Designing a minibinder against a bacterial pyrophosphokinase

The target is bacterial 2-amino-4-hydroxy-6-hydroxymethyldihydropteridine pyrophosphokinase.

Target sequence: MVICFLGIGSNIDDRLSNLNQSIALISDDLHINFLQVSSFYESPPMYNLNLNIFLNGVIKISTSYTPFQLLSKVKKIELKMGRKESVERYENRIIDIDILCCENEIIESNELTVPHPNIKERKFVLEPWCDIDSNYIIVNENRKVKELLAMLPDSLKLRRVN

Starting binder sequence: MSIDEKLYKEVVEKFKEAFIKYPDDYEKAKEEFFKIAEELAKELGYEINENKARRLNNFFIVFNAFMKQSSESEYDGIMKELVDFILKALDE

Predicted starting complex, target first:
Amino acid sequence: MVICFLGIGSNIDDRLSNLNQSIALISDDLHINFLQVSSFYESPPMYNLNLNIFLNGVIKISTSYTPFQLLSKVKKIELKMGRKESVERYENRIIDIDILCCENEIIESNELTVPHPNIKERKFVLEPWCDIDSNYIIVNENRKVKELLAMLPDSLKLRRVN
Amino acid sequence: MSIDEKLYKEVVEKFKEAFIKYPDDYEKAKEEFFKIAEELAKELGYEINENKARRLNNFFIVFNAFMKQSSESEYDGIMKELVDFILKALDE
Repeated sequence: MVICFLGIGSNIDDRLSNLNQSIALISDDLHINFLQVSSFYESPPMYNLNLNIFLNGVIKISTSYTPFQLLSKVKKIELKMGRKESVERYENRIIDIDILCCENEIIESNELTVPHPNIKERKFVLEPWCDIDSNYIIVNENRKVKELLAMLPDSLKLRRVN
Repeated sequence: MSIDEKLYKEVVEKFKEAFIKYPDDYEKAKEEFFKIAEELAKELGYEINENKARRLNNFFIVFNAFMKQSSESEYDGIMKELVDFILKALDE
């Protein structure tokens, strides 16, 4: 069983209900031990200001899945919840589930990059991650989650929803 | 899965009571959760193997968190969703 962190986000419809549904679907798997879920935080869209405000969280699991198998699981959940495949980045989404890291795995492929390439730039990932494991060291950064969070400018304040 | 409506409502109320009765005693809430799940499985003629127990444990952790972040008016909806996940897991 390998420790993995997942980022979740929603910016359309009932955002809290969407996040909770994704969490319930992730938990319904014999290859997953559900360990912890963060509080949820509101954040403005980072890359397209016309998008709705996101609600974001982080999940800690342990799993026997490989990172590619976990990606397949995550993609199936997104499709089940109504996410359509799109060539456009930065759209409003019912649910968005990202693999952030899987212990010491380093993967760079067309289908999957682990650890996620944008972790150190995303306050909406690092802040909820600190709720559940602030001292976790991301393999390719050699820094704790809380240290990466502290390196971001304070110009964007997130609102904790729960 | 098809389940008798009276049994379904009864089980929803039992799970709701288990989470509410022991708000500060995680281990007692978990014990009551598994008692109810085992009684439901027996009533429906299913056995709970190790794989089903893992999924049930995940459901306990997740739905305990949902109940703590929610108001009383939301409890029935949350518990109905829990029961639907449990019934699916038992049938697989």

Every structure and outcome here comes from computational prediction and assessment of the interface, rather than from measurement.

We begin with two mutations in the binder's third helix, Asn51 to Asp and Val62 to Ala. Asn51 rests against the target's Leu30, and Val62 against its Ile23, Ser27 and Phe34. The variant is favored by the calculation and becomes the working design. Asp51 keeps the same neighbor, while Ala62 reaches only Phe34. A smaller side chain may let the helix settle more comfortably, although neither mutation can take the credit alone.

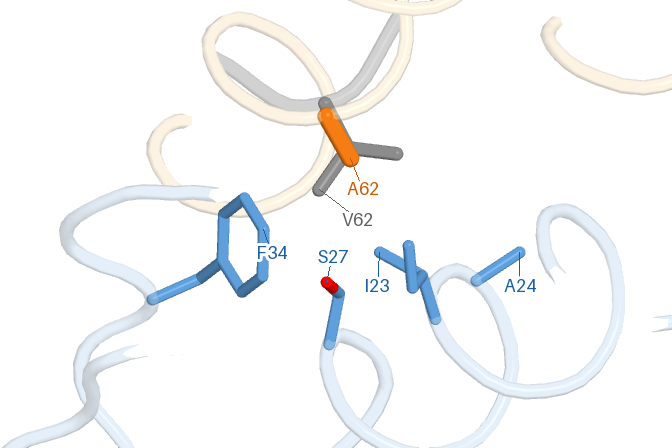
Val62 to Ala near target Ile23, Ser27 and Phe34, with the old side chain gray, the new one orange and the target's residues blue. Each close-up shows one of several predicted models, with close polar atoms joined by dashes; a bond that most other predictions lack is treated as absent in the text.

From there we change Arg55 to Ala and Phe66 to Leu. Arg55 lies along a target loop, forming a salt bridge with Asp28, and Phe66 meets target Asn20 and Ile23. Predicted binding is greatly reduced. Leu66 keeps those partners and adds target Phe40, but Ala55 hardly reaches the loop, and binder Lys88 also loses its bridge to Asp28. Leaving that carboxylate unpaired is the likely cost.

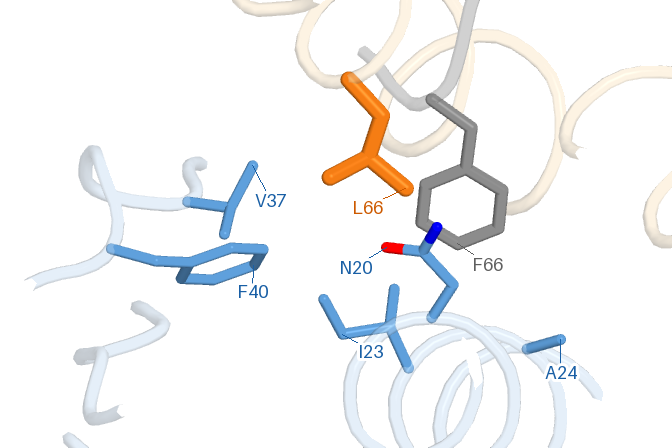
Phe66 to Leu beside target Asn20, Ile23 and Phe40.

Next come Arg54 to Trp and Phe85 to Tyr. Arg54 hydrogen-bonds to the backbone of target Leu30, while Phe85, in the binder's fourth helix, covers target Ala24, Leu25 and Asp28. This variant ranks far lower. The binder cannot be placed reliably, so there are no new contacts to interpret. Either the bulky indole or the added hydroxyl could be hard to accommodate.

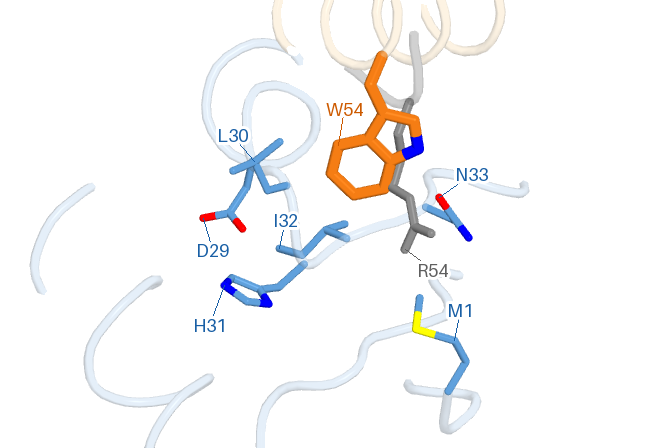
Arg54 to Trp near target Leu30, His31 and Asn33.

Now consider Arg54 to Lys with Phe59 to Ala. The arginine sits on target Leu30, and the phenylalanine on target Ser27 and Asp28. The result is a much poorer predicted binder, with no dependable binding arrangement. Lysine stays long and positive, whereas alanine gives up a whole ring, so lost packing at position 59 is the more plausible cause.

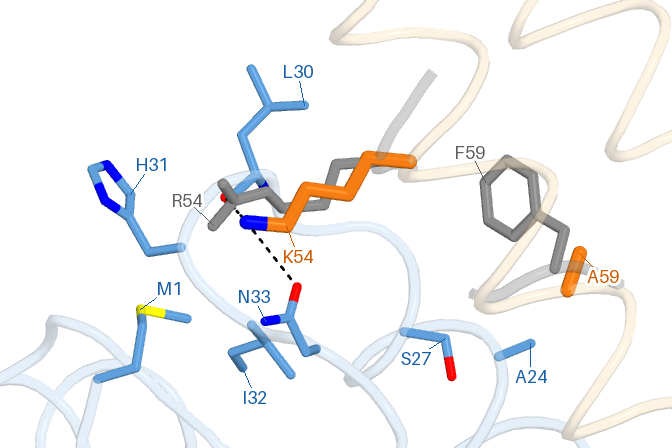
Arg54 to Lys and Phe59 to Ala, with target Ala24, Ser27, Leu30 and Asn33.

Further along the helix, we change Ile61 to Phe and Gln69 to His. Ile61 contacts target Phe34, while Gln69 only grazes target Leu16, Asn20, Phe40 and Asn162. This pair is disfavored. Phe61 still meets Phe34, and His69 hydrogen-bonds to the target's Asn162 and Ser38 backbone. However, binder Arg55 loses touch with target Asp29, and binder Phe59 with target Ser27. Gains at the edge may come at the expense of the central fit.

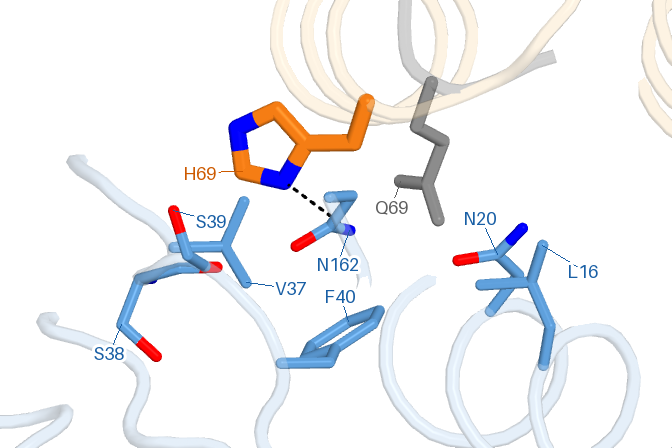
Gln69 to His among target Val37, Ser38 and Asn162.

What about Arg55 to Tyr with Asn58 to Glu? Arg55 pairs with target Asp28, and Asn58 hydrogen-bonds to the target backbone at Ser27, Ile32 and Phe34. The variant is predicted to bind far more weakly, and its position on the target is uncertain. Both mutations could contribute: tyrosine cannot form the salt bridge, and glutamate is longer than asparagine and lacks its hydrogen-donating amide.

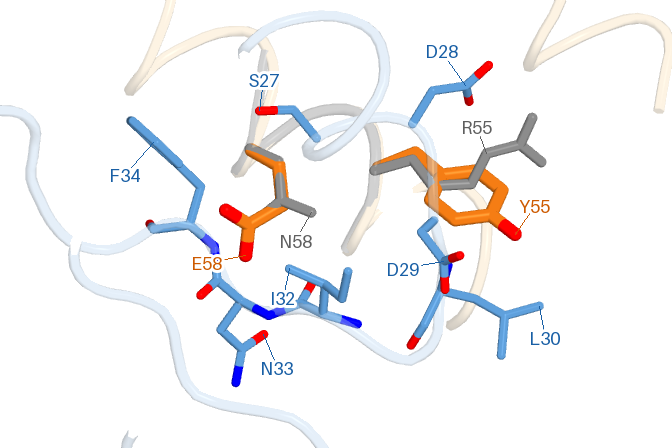
Arg55 to Tyr and Asn58 to Glu, overlaid on the working design's pose beside target Ser27, Asp28, Ile32 and Phe34.

We next combine Arg54 to Lys with Phe66 to Met. The old residues contact target Leu30 and target Asn20 and Ile23, respectively. Predicted binding is improved, and both mutations join Asp51 and Ala62 in the working design. Lys54 stays against Leu30 and hydrogen-bonds to target Asn33, while Met66 extends its packing to target Ala24. Binder Asn58 and Gln69 gain hydrogen bonds to the target backbone at Asp29 and Ser38, respectively. The pair may seat the helix better, but we cannot separate their effects.

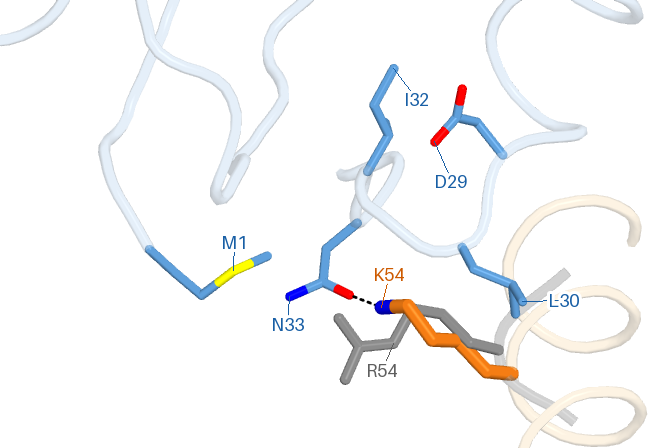
Arg54 to Lys beside target Leu30 and Asn33.

On this background we try Lys54 to Glu and Phe63 to Gly. Lys54 engages target Leu30 and Asn33, and Phe63 leans on target Ala24. The calculation strongly disfavors this variant. Glu54 merely brushes Leu30, and Gly63 makes no consistent contact. A negative charge may be unwelcome near the target's acidic loop, while glycine both removes packing and tends to destabilize a helix.

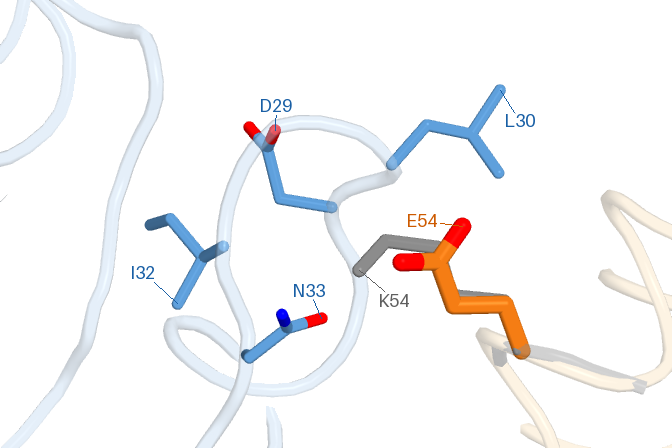
Lys54 to Glu near target Asp29, Leu30 and Asn33.

In the fourth helix, we change Glu74 to Tyr and Phe85 to Val. Glu74 scarcely reaches target Leu16, whereas Phe85 spans target Ala24, Leu25 and Asp28. The variant ranks lower. Tyr74 now lies against target Leu16 and Asn162 and hydrogen-bonds to the backbone of target Val161, but Val85 falls short of Leu25. The new peripheral contacts apparently fail to make up for the missing ring.

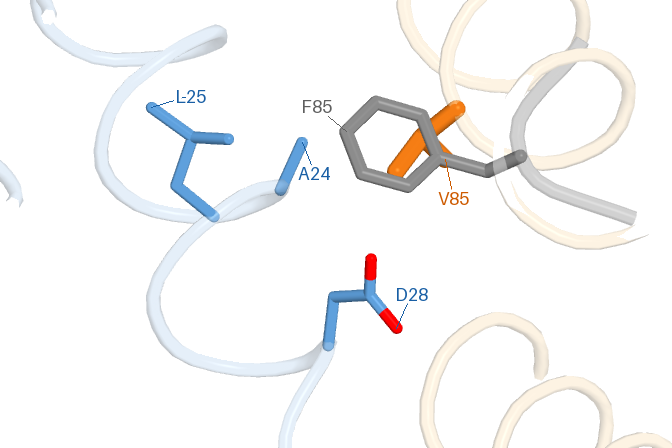
Phe85 to Val facing target Ala24, Leu25 and Asp28.

Take Lys54 to Phe together with Glu74 to Gln. These replace the residue bonded to target Asn33 and the one skimming target Leu16. Predicted binding is essentially unchanged, so the working design stays. Phe54 nestles against target Leu30, Ile32 and Asn33, and Gln74 remains marginal. Packing may compensate for the lost hydrogen bond, which suggests that position 54 does not require a positive charge.

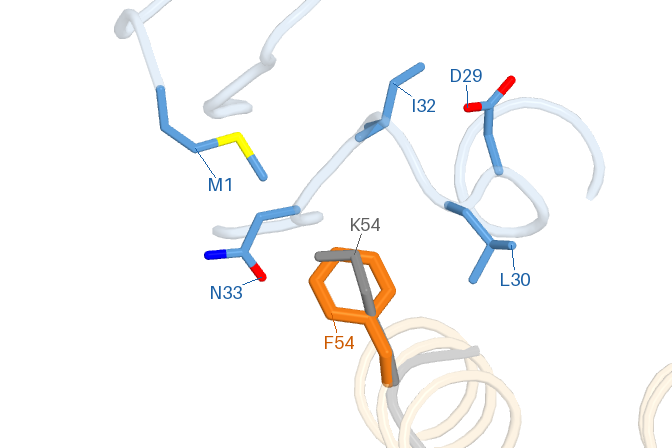
Lys54 to Phe alongside target Leu30, Ile32 and Asn33.

Another variant pairs Phe59 to Trp with Met66 to Phe. Phe59 touches target Ser27 and Asp28, and Met66 touches target Asn20, Ile23 and Ala24. It ranks about level with the working design and is not kept. Trp59 contacts Asp28 and Ala24, hydrogen-bonding to the latter's backbone, while Phe66 gives up Ala24. A gain and a loss may cancel, or both mutations may matter little.

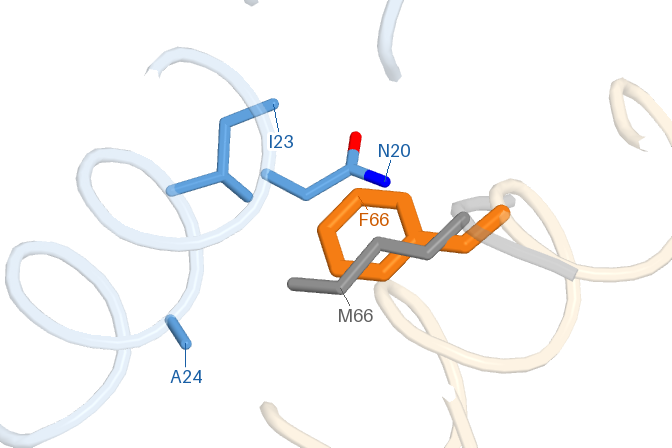
Met66 to Phe next to target Asn20, Ile23 and Ala24.

Now we make Lys54 to Pro and Ala62 to Val. Lys54 meets target Leu30 and Asn33, and Ala62 meets target Phe34. Predicted binding falls sharply, and no trustworthy placement emerges. Valine was compatible with an interface in the starting design, so suspicion falls mainly on proline, which interrupts a helix's backbone hydrogen bonding. Valine may still add to the cost.

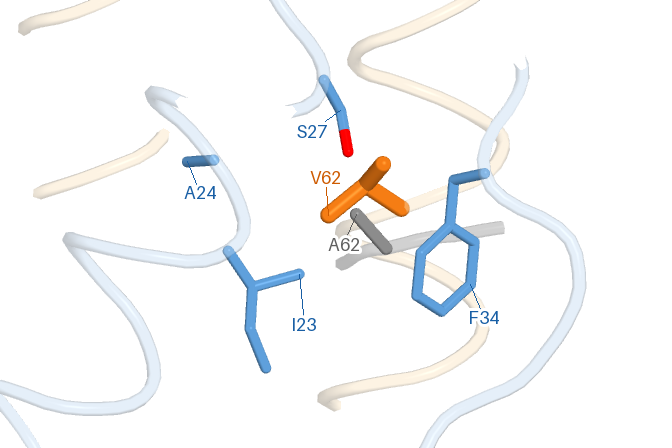
Ala62 to Val opposite target Ile23, Ser27 and Phe34.

We turn to Asn58 to Leu with Phe85 to Tyr. Asn58 bonds to the target backbone at Ser27, Asp29, Ile32 and Phe34, and Phe85 rests on target Ala24, Leu25 and Asp28. This is a far poorer predicted binder, with its orientation unresolved. Leucine resembles asparagine in size, but its side chain cannot hydrogen-bond, a likely explanation. Yet Tyr85 also appeared in an earlier large loss and may share the blame.

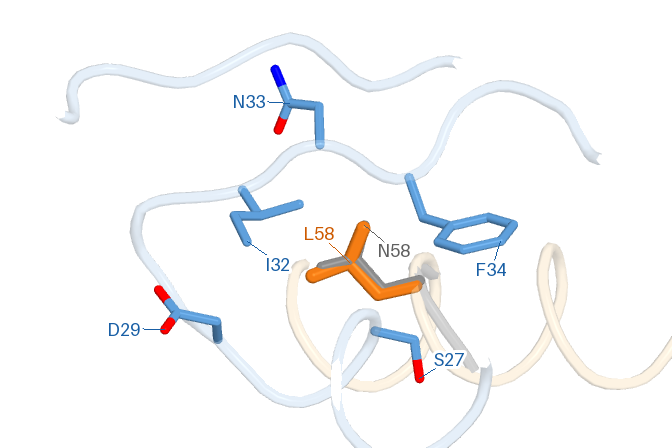
Asn58 to Leu, superimposed on the working design's pose with target Ser27, Asp29, Ile32 and Phe34.

Next we examine Phe59 to Tyr and Glu74 to Asn. Phe59 lies over target Ser27 and Asp28, while Glu74 sits at the fringe by target Leu16. The calculation shows no real preference, and we retain the working design. Tyr59 trades its Ser27 contact for a hydrogen bond to Asp28, and Asn74 stays peripheral. Position 59 seems to accept different aromatic rings.

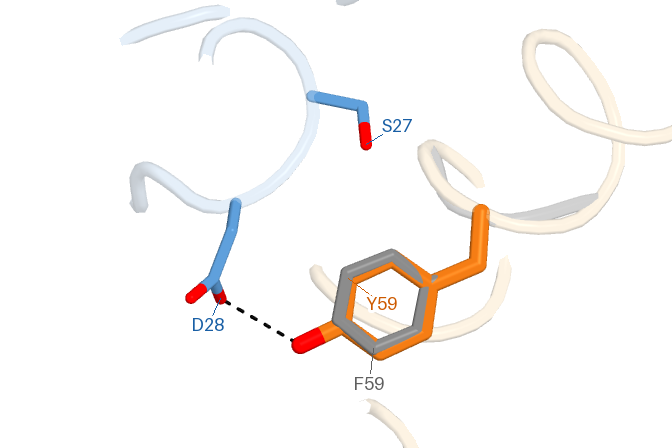
Phe59 to Tyr with target Ser27 and Asp28.

Consider also Ala62 to Ile with Glu74 to Met. Ala62 contacts target Phe34, and Glu74 has only a glancing contact with target Leu16. The variant is predicted to bind much more weakly, and the modelled complex is too uncertain to read. Other replacements at position 74 left the binder in place, so crowding by the branched isoleucine is the likelier cause.

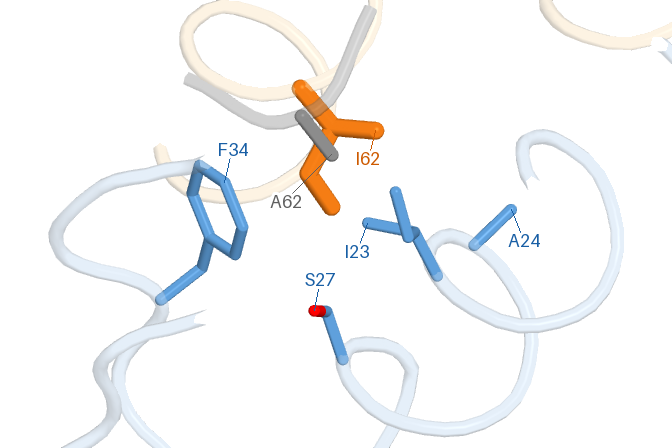
Ala62 to Ile near target Ile23, Ala24, Ser27 and Phe34.

The best design overall therefore carries Asn51 to Asp, Arg54 to Lys, Val62 to Ala and Phe66 to Met. It ranks higher than the start, and its interface is predicted with confidence.

Final binder sequence: MSIDEKLYKEVVEKFKEAFIKYPDDYEKAKEEFFKIAEELAKELGYEINEDKAKRLNNFFIAFNAMMKQSSESEYDGIMKELVDFILKALDE

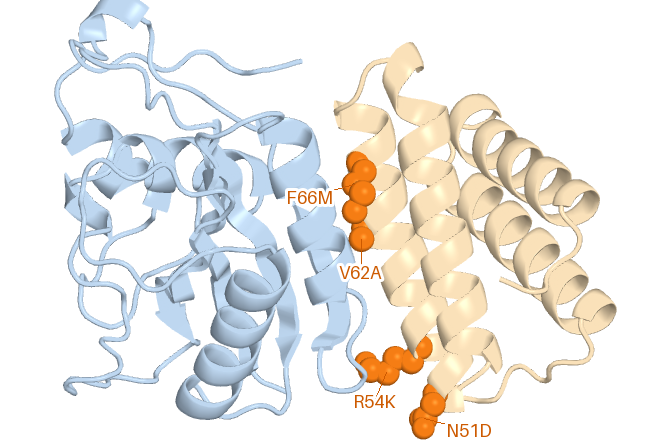
The whole final complex, with the target pale blue, the binder pale orange and side chains that differ from the start as orange spheres.

So what does this target want? Because the mutations came in pairs, our reading of single positions is inference. The predictions favor a third helix anchored by polar contacts, with the Asn58 amide bonding to the target backbone and Arg55 pairing with target Asp28, helped by Lys88 from the binder's fourth helix. Around these they favor an aromatic ring at binder position 59, phenylalanines at 63 and 85 over target Ala24, and Ile61 and a small Ala62 against target Phe34.

Elsewhere on the binder, the predictions accept lysine or phenylalanine at 54, methionine or phenylalanine at 66, and several polar residues at 74. They argue against proline or glycine in the binding helix, a negative charge at 54, bulk at 62, replacing Arg55, Asn58 or Phe85, and trading central contacts for new ones at the rim.